# Designing a minibinder against a bacterial polyketide cyclase

The starting design is an 87-residue, three-helix minibinder that lies against its target, a bacterial polyketide cyclase, mainly through its second and third helices.

Target: MSTPRHIGISIACSLERAYALLAPPEHFPLWASGLAGALRRAGDGWLADTPHGAMPVRFSPLNDYGVLDHWLSPPGQAEVYIPLRLLARDDGCELVLTLFRPPGVDDARFEADAAWMARDLAAAKAWLESQPAS

Starting design: SEEDVSEEDREFFRRELERLSRFVDDFLEEVKRRGKKLSKEEYREFFEELFKIATRIEERAERAGSIKTLMKAFKIMGRTKVLRFFQ

The two are predicted to dock like this:
Amino acid sequence: MSTPRHIGISIACSLERAYALLAPPEHFPLWASGLAGALRRAGDGWLADTPHGAMPVRFSPLNDYGVLDHWLSPPGQAEVYIPLRLLARDDGCELVLTLFRPPGVDDARFEADAAWMARDLAAAKAWLESQPAS
Amino acid sequence: SEEDVSEEDREFFRRELERLSRFVDDFLEEVKRRGKKLSKEEYREFFEELFKIATRIEERAERAGSIKTLMKAFKIMGRTKVLRFFQ
């Protein structure tokens, strides 16, 4: 069993405010760089447009526990689970993603995946900290 | 903050964001044209260079306190994120 990567970032924003801004599927393209192309509603679900076709995206239900999990279904591949959580802190919150190494993925690709996830977290931080306090 | 960003930094950001955007656009057009004929090595080389360009912008933008530049770089790079699933 390979060791996962836990990628975190501190955000100067309460957990409740961060969750309200990060959780709506409509807001994901504002901070989740992998969905920056387009995310559109299709029936009861969501699709991201990609150069290789439409990719279904599934989101965790709204909750009180800071869970921001989502699932990507790239065409012709197994579903990819993206665990993402908010943790409360005295002076803000911590946004944490856990990255598991998929079978057959070498070190260079795994590090590239980790770099993408770190940038997604940095984008979320930048977006949240640029918003006016309410 | 954005209003404290020097003119030298603003010009750097404008130029390098444009370079990053064109680099991404050119590759996305290549993916559309060639599809599955692109090799694993071509994808790997693209992502290595992409991260190099983006990191230069991001590091300077962070030092300058330009959240606007950071968000633009993240959005540009994000247009290619899903491609890693297809190499």
């Amino acid at each position: 069993m390979s060791t996962p990567r836990h990628i975190g970032i501190s955000i100067a924003c309460s957990l409740e405010r961060a969750y309200a801004l990060l959780a709506p599927p409509e807001h994901f393209p504002l901070w989740a760089s992998g969905l920056a192309g387009a995310l559109r509603r299709a029936g009861d679900g969501w699709l991201a447009d990609t150069p290789h076709g439409a990719m279904p995206v599934r989101f965790s239900p709204l909750n009180d526990y800071g869970v921001l999990d989502h699932w990507l279904s790239p065409p012709g591949q197994a579903e990819v689970y993206i665990p993402l959580r908010l943790l409360a802190r005295d002076d803000g919150c911590e946004l944490v993603l856990t990255l598991f190494r998929p079978p057959g993925v070498d070190d260079a690709r795994f590090e590239a995946d980790a770099a993408w996830m770190a940038r997604d977290l940095a984008a979320a931080k930048a977006w949240l900290e640029s918003q006016p306090a309410s | 903050s954005e209003e404290d960003v020097s003119e030298e930094d603003r010009e750097f950001f404008r130029r390098e964001l444009e370079r990053l955007s064109r680099f991404v656009d050119d590759f996305l057009e290549e993916v559309k044209r060639r599809g599955k004929k692109l090799s694993k090595e071509e994808y790997r080389e693209f992502f290595e260079e992409l991260f190099k360009i983006a990191t230069r912008i991001e590091e300077r933008a962070e030092r300058a306190g330009s959240i606007k530049t950071l968000m633009k770089a993240f959005k540009i790079m994000g247009r290619t994120k899903v491609l890693r699933f297809f190499q």

Binder Phe47, Leu50, Phe51 and Met77 gather around target Trp116, while binder Glu58, Lys81 and Arg84 pair with charges on the same target helix. The end of helix 3 meets the target loops carrying His52 and Pro74.

All structures and outcomes here are computed, and none has been checked by experiment. Each step makes substitutions in the working design, the best binder so far.

## Step 1: E58A and R79L

Problem: Glu58 in helix 2 forms a salt bridge with target Arg119, and Arg79 in helix 3 grazes target Ser33. What follows from removing both charges?

Solution: The variant is far less likely to bind, by the model. The bridge disappears, the binder shifts, and contacts with target Ala123 and Trp116 are lost. Either substitution could be responsible.

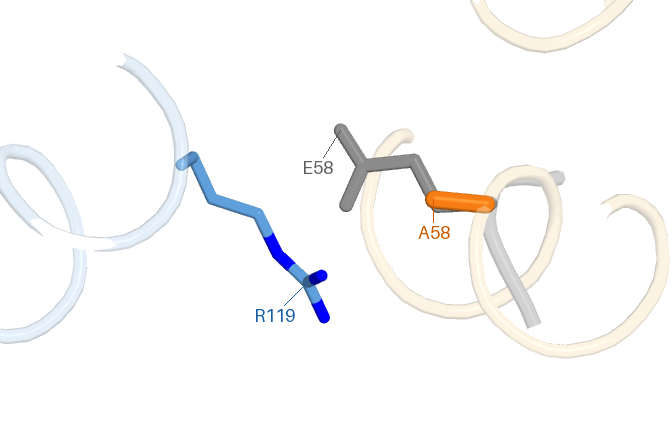
E58A beside target Arg119, with the old side chain gray, the new one orange and the target blue. Here and below, any dashes link polar atoms that lie close in one sampled model; some don't hold up in repeat predictions, and the text doesn't count them.

## Step 2: V82L and Q87A

Problem: Val82 in helix 3 rests on target Thr50 and Met55, and terminal Gln87 on target Arg109. How do leucine and alanine compare?

Solution: The pair is predicted to improve binding greatly and enters the working design. Leu82 touches target Gly34 and Thr50, while Ala87 only brushes Arg109. Leucine may fill this space better, though its effect is not isolated.

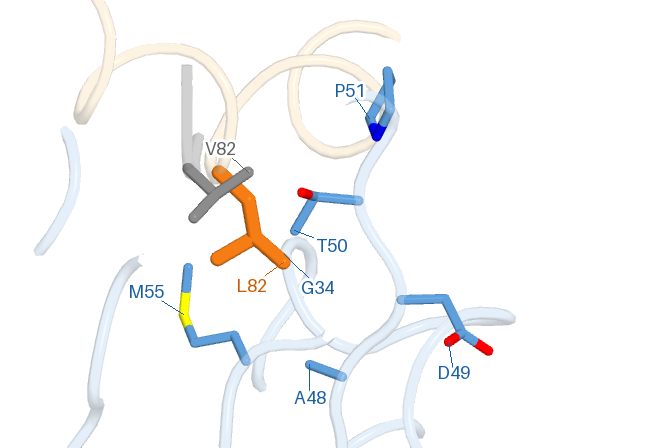
V82L among target Gly34, Thr50, Pro51 and Met55.

## Step 3: M77Q

Problem: Met77 in helix 3 lies against target Trp116 and Arg119. Can a polar side chain of similar size serve?

Solution: Glutamine underperforms badly in silico, and the binder cannot be placed reliably. This position probably needs a nonpolar surface against the tryptophan ring.

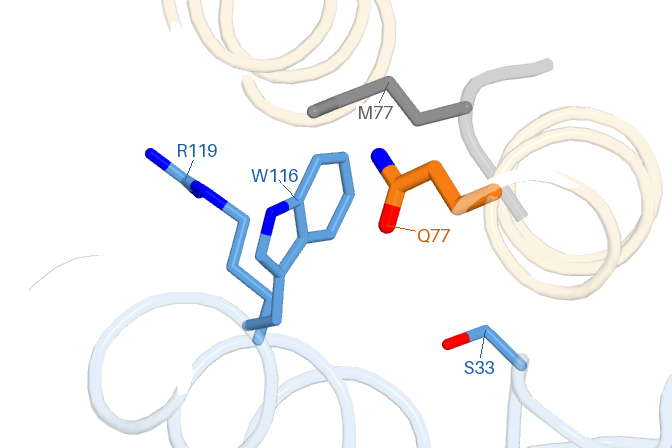
M77Q with target Ser33, Trp116 and Arg119.

## Step 4: F74W

Problem: Phe74 in helix 3 now leans only on target Arg119. What does a larger ring do?

Solution: By the model, this variant is more likely to bind, and it becomes the working design. Trp74 covers target Arg119, Ala122 and Ala123, so a broad ring seems to suit the flat surface the alanines leave.

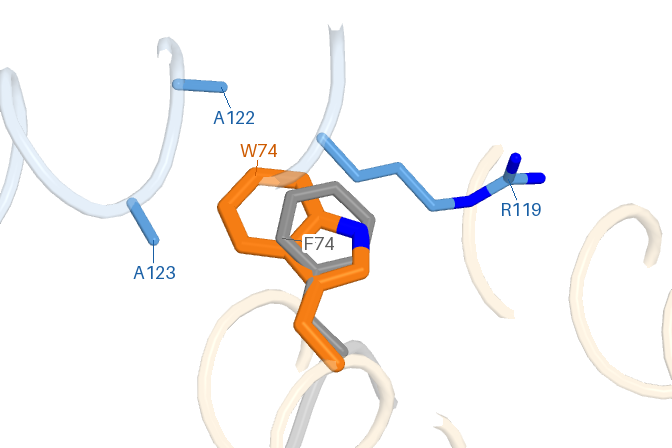
F74W with target Arg119, Ala122 and Ala123.

## Step 5: G35L and R79F

Problem: Gly35, in a binder loop, hardly reaches target His52, and Arg79 skims target Ser33. What happens with bulky hydrophobic replacements?

Solution: They are predicted to impair binding severely, leaving no dependable pose. Losing glycine's flexibility or arginine's charge might matter, but the contacts cannot tell us.

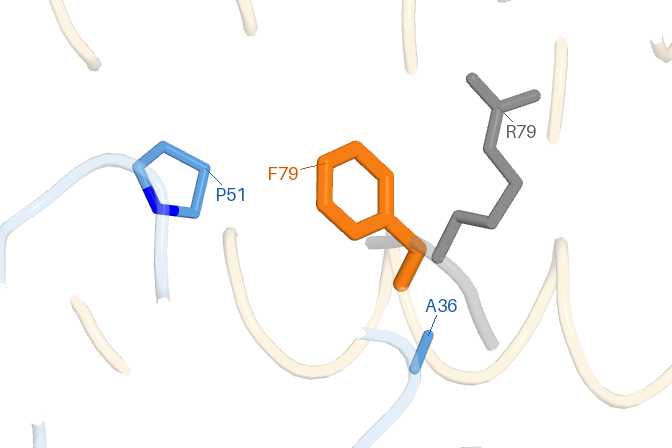
R79F near target Ala36 and Pro51.

## Step 6: W74M and F86H

Problem: Trp74 spans target Arg119, Ala122 and Ala123, while Phe86, ending helix 3, meets target His52, Met55 and Pro75. How do smaller side chains fare?

Solution: The variant underperforms in silico. Met74 keeps only target Ala123 and His86 only His52, suggesting a cost from reduced packing at one or both sites.

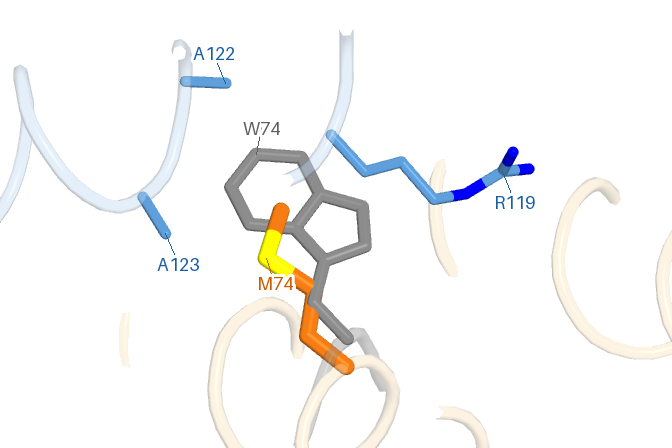
W74M beside target Arg119, Ala122 and Ala123.

## Step 7: F86M

Problem: Phe86 contacts target His52, Met55 and Pro75. What if it alone changes, to methionine?

Solution: Predicted binding is about the same, and Phe86 stays. Met86 touches only target His52, so the other two contacts appear dispensable.

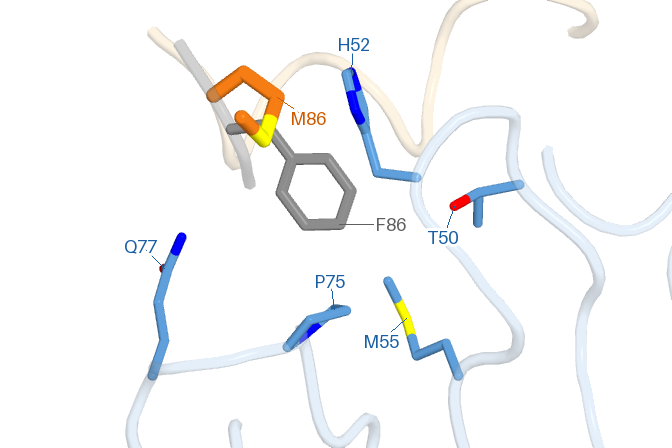
F86M with target His52, Met55 and Pro75.

## Step 8: F51L and F86T

Problem: Phe51 in helix 2 sits on target Ala112 and Trp116, and Phe86 on target His52, Met55 and Pro75. What comes of replacing both rings?

Solution: The model makes this design less likely to bind. Leu51 loses target Trp116, while Thr86 touches and hydrogen-bonds to His52. That bond apparently cannot offset the lost hydrophobic surface.

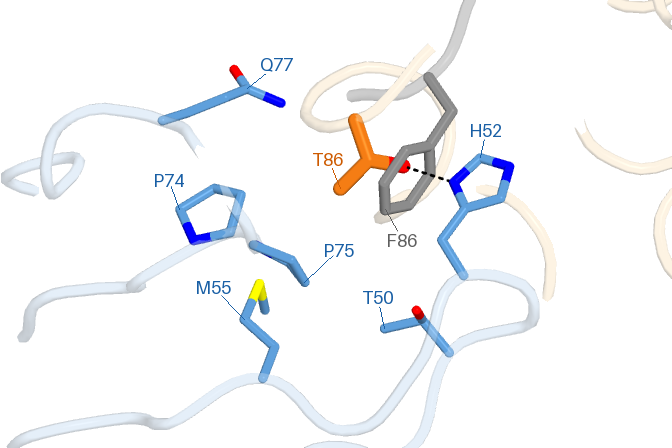
F86T near target His52, Met55 and Pro75.

## Step 9: W74E

Problem: Trp74 covers target Arg119, Ala122 and Ala123. How does an acid fare beside that arginine?

Solution: A large impairment of binding is predicted. Glu74 hydrogen-bonds to target Ser33 and still touches Arg119, but leaves the alanines and approaches Asp120. Lost packing and charge repulsion probably both contribute.

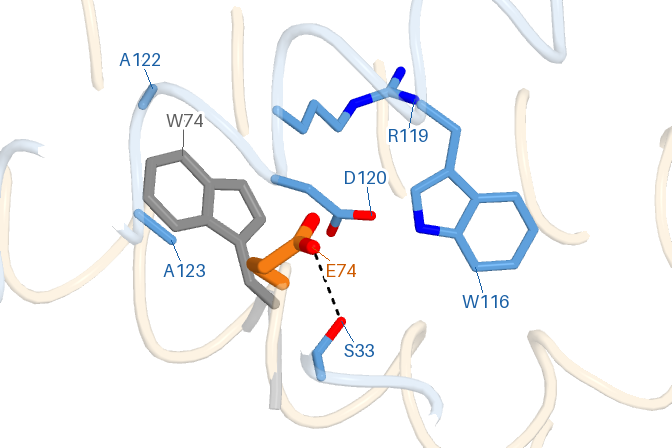
W74E among target Ser33, Arg119, Asp120 and Ala123.

## Step 10: F51E and R84L

Problem: Phe51 contacts target Ala112 and Trp116. Arg84 in helix 3 bridges to target Asp113, touches Trp116 and makes a backbone hydrogen bond with Arg109, whose like charge is close. What if one gains a charge and the other loses it?

Solution: The two designs perform about equally in silico, so the working design stands. Glu51 trades packing for a salt bridge with target Arg119. Leu84 keeps the backbone bond and Trp116 contact, shedding both bridge and repulsion. Gains and losses may cancel.

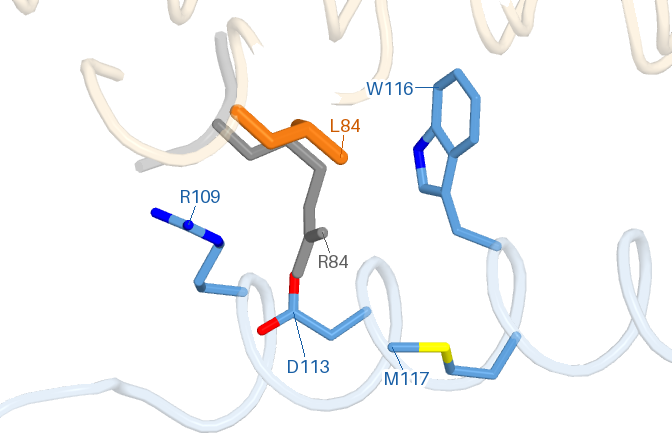
R84L with target Arg109, Asp113 and Trp116.

## Step 11: R79I and L83Y

Problem: Arg79 lightly touches target Ser33, and Leu83 rests on target Pro51. What do isoleucine and tyrosine do here?

Solution: Binding becomes far less likely, by the model, and no trustworthy pose emerges. Every variant replacing Arg79 has fared poorly, hinting at a role its contacts do not explain, but each carries a second substitution.

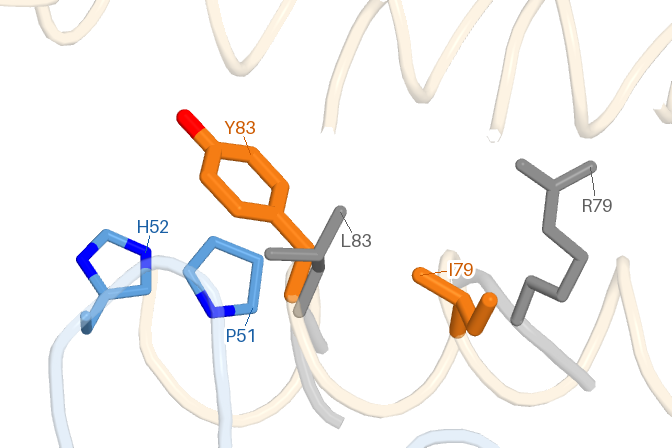
R79I and L83Y near target Pro51 and His52.

## Step 12: M71S and R84V

Problem: Met71 in helix 3 covers target Ala123 and Ala126, while Arg84 engages target Arg109, Asp113 and Trp116. What does shortening both do?

Solution: It is predicted to impair binding. Ser71 makes no lasting contact, and Val84 loses the salt bridge. Since Val84 keeps the same contacts as Leu84 in step 10, position 71 is the likelier cause.

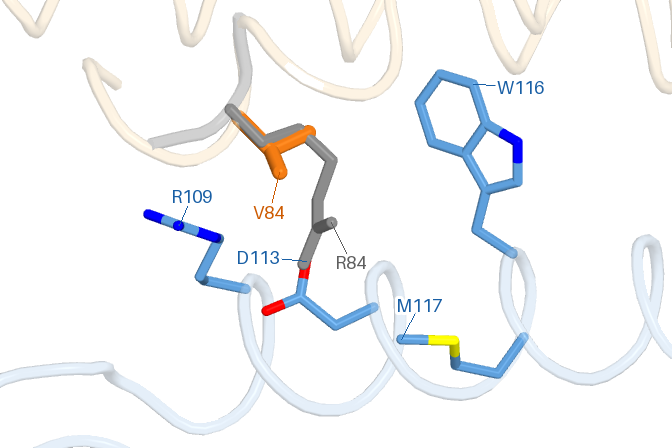
R84V beside target Arg109, Asp113 and Trp116.

## Step 13: E58D and M71E

Problem: Glu58 pairs with target Arg119, and Met71 lies over target Ala123 and Ala126. How do a shorter acid and an added acid compare?

Solution: They underperform by a wide margin in silico. Asp58 keeps the bridge, but Glu71 finds no stable partner, and packing by binder Leu50, Trp74 and Met77 is disturbed. Charge may suit the alanine patch poorly, or the shorter bridge may pull the binder out of place.

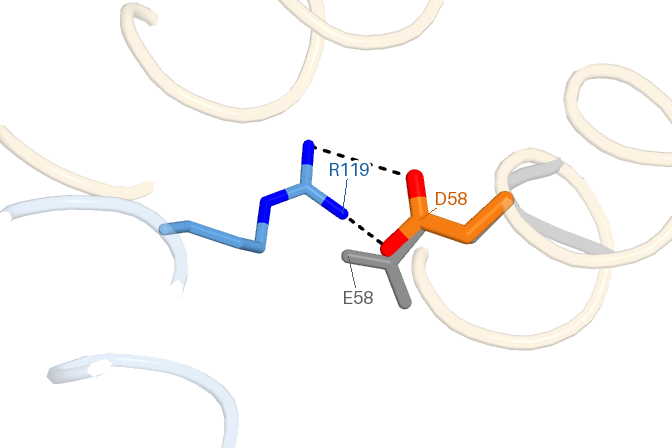
E58D with target Arg119, the old binder laid onto the new pose.

## Step 14: M77K

Problem: Met77 nestles against target Trp116 and Arg119. Can lysine's long chain take its place?

Solution: Lysine is predicted to impair binding sharply. It still touches target Trp116 but brings a positive charge near Arg119. As with glutamine, polarity seems costly here.

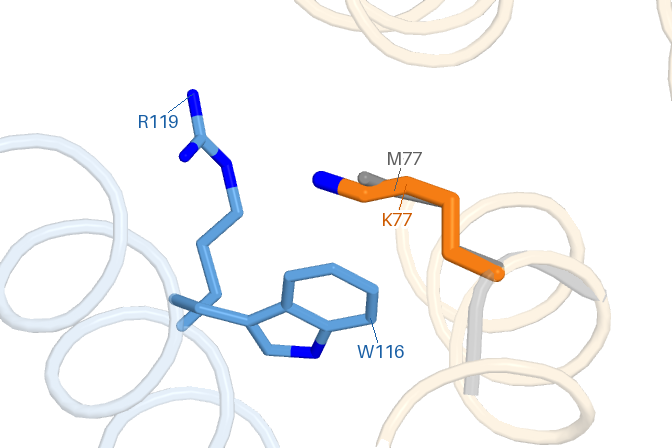
M77K beside target Trp116 and Arg119.

## Step 15: Y43L and F86N

Problem: Tyr43 in helix 2 hydrogen-bonds to target His52, which Phe86 touches along with target Met55 and Pro75. What happens when both change?

Solution: The result is less likely to bind, by the model. Leu43 has no consistent contact, and Asn86 retains only target His52. The missing hydrogen bond or the small polar residue at 86 could explain it.

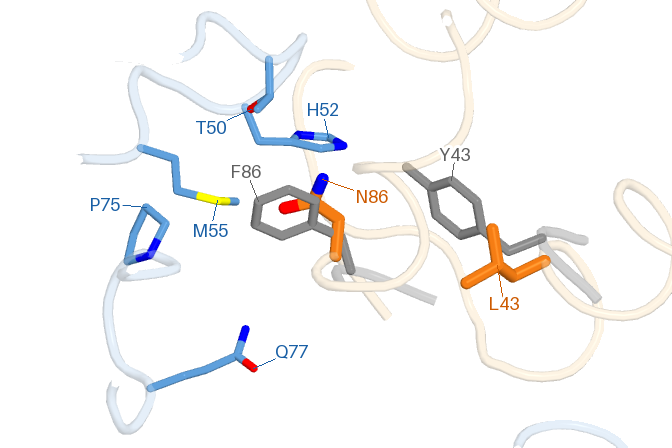
F86N and Y43L around target His52, Met55 and Pro75.

## Step 16: T80V and K81Q

Problem: In helix 3, Thr80 grazes target Trp116, while Lys81 contacts target Gly34 and Trp116 and bridges to Asp120. How do valine and neutral glutamine fare?

Solution: The pair outperforms the working design in silico and is carried forward. Gln81 keeps the packing and hydrogen-bonds to target Asp120 and the Gly34 backbone. An amide may be easier to bury than a charge, though binder Val80, without steady target contact, could contribute indirectly.

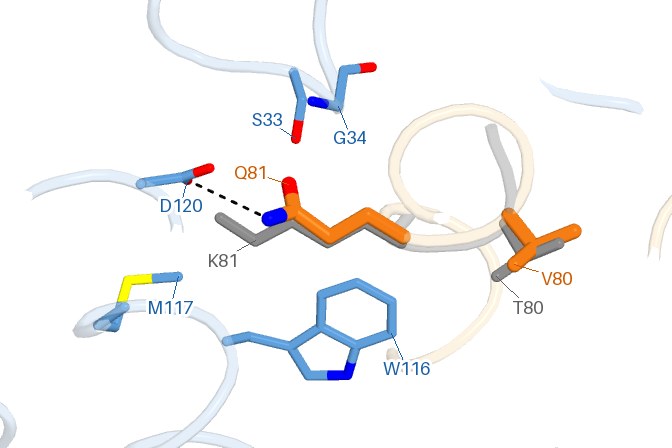
K81Q and T80V with target Gly34, Trp116 and Asp120.

## Step 17: F86Y

Problem: Phe86 now rests on target His52 and Pro75. What does adding a hydroxyl do?

Solution: The model sees little difference, and Phe86 is retained. Tyr86 contacts only target His52, which again seems sufficient for a large, mostly nonpolar side chain.

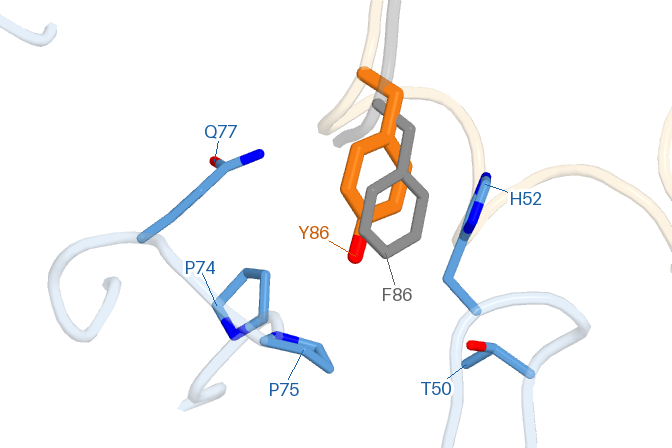
F86Y near target His52, Pro74 and Pro75.

## Step 18: M77F and F85Y

Problem: Met77 touches target Trp116 and Arg119. Phe85, late in helix 3, sits among target Met55, Leu72 and Pro74 and makes a backbone hydrogen bond with target Gln77. What does enlarging both do?

Solution: This variant underperforms in silico and is set aside. Phe77 keeps the same partners, while Tyr85 exchanges target Met55 for target Val80. The contacts offer no clear explanation, though a rigid ring at 77 or a buried hydroxyl at 85 might fit less well.

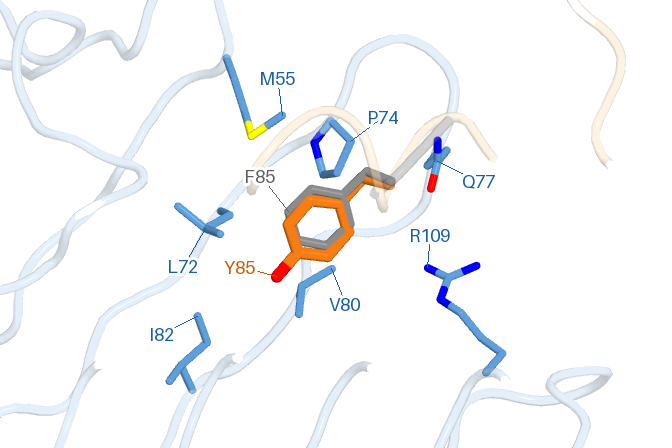
F85Y among target Met55, Leu72, Pro74 and Val80.

## The final design

The best design carries F74W, T80V, K81Q, V82L and Q87A. Its interface is confidently predicted, and by the model it is far more likely to bind than the start.

Final design: SEEDVSEEDREFFRRELERLSRFVDDFLEEVKRRGKKLSKEEYREFFEELFKIATRIEERAERAGSIKTLMKAWKIMGRVQLLRFFA

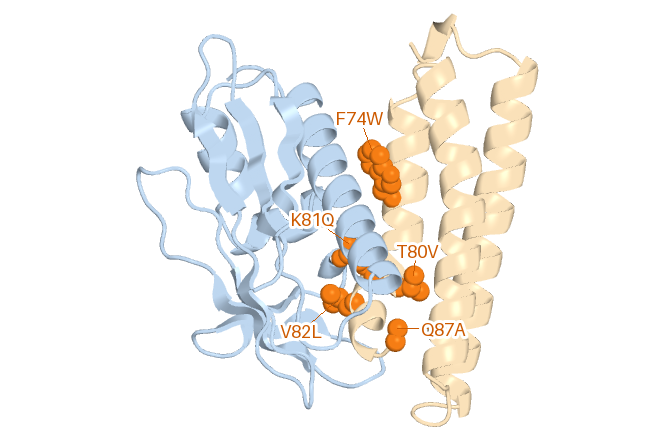
The final complex, with the target pale blue, the binder pale orange and side chains that differ from the start as orange spheres.

## What this target wants

The predictions favor hydrophobic cover along the target helix: binder Phe47, Leu50 and Met77 around target Trp116, and binder Trp74 and Met71 over the neighboring alanines. They also favor keeping binder Glu58 opposite target Arg119 and, on evidence from paired substitutions, Gln81 beside target Asp120 and Leu82 near target Gly34.

At the target loops, the favored design keeps binder Tyr43 for a hydrogen bond and Leu83 and Phe85 for packing. Binder position 86 accepts phenylalanine, methionine or tyrosine, and 51 and 84 tolerate at least one joint change.

The predictions argue against polar side chains at binder position 77 and an acid at 74. Less certainly, they discourage polar residues at 71, small polar ones at 86 and replacing Arg79.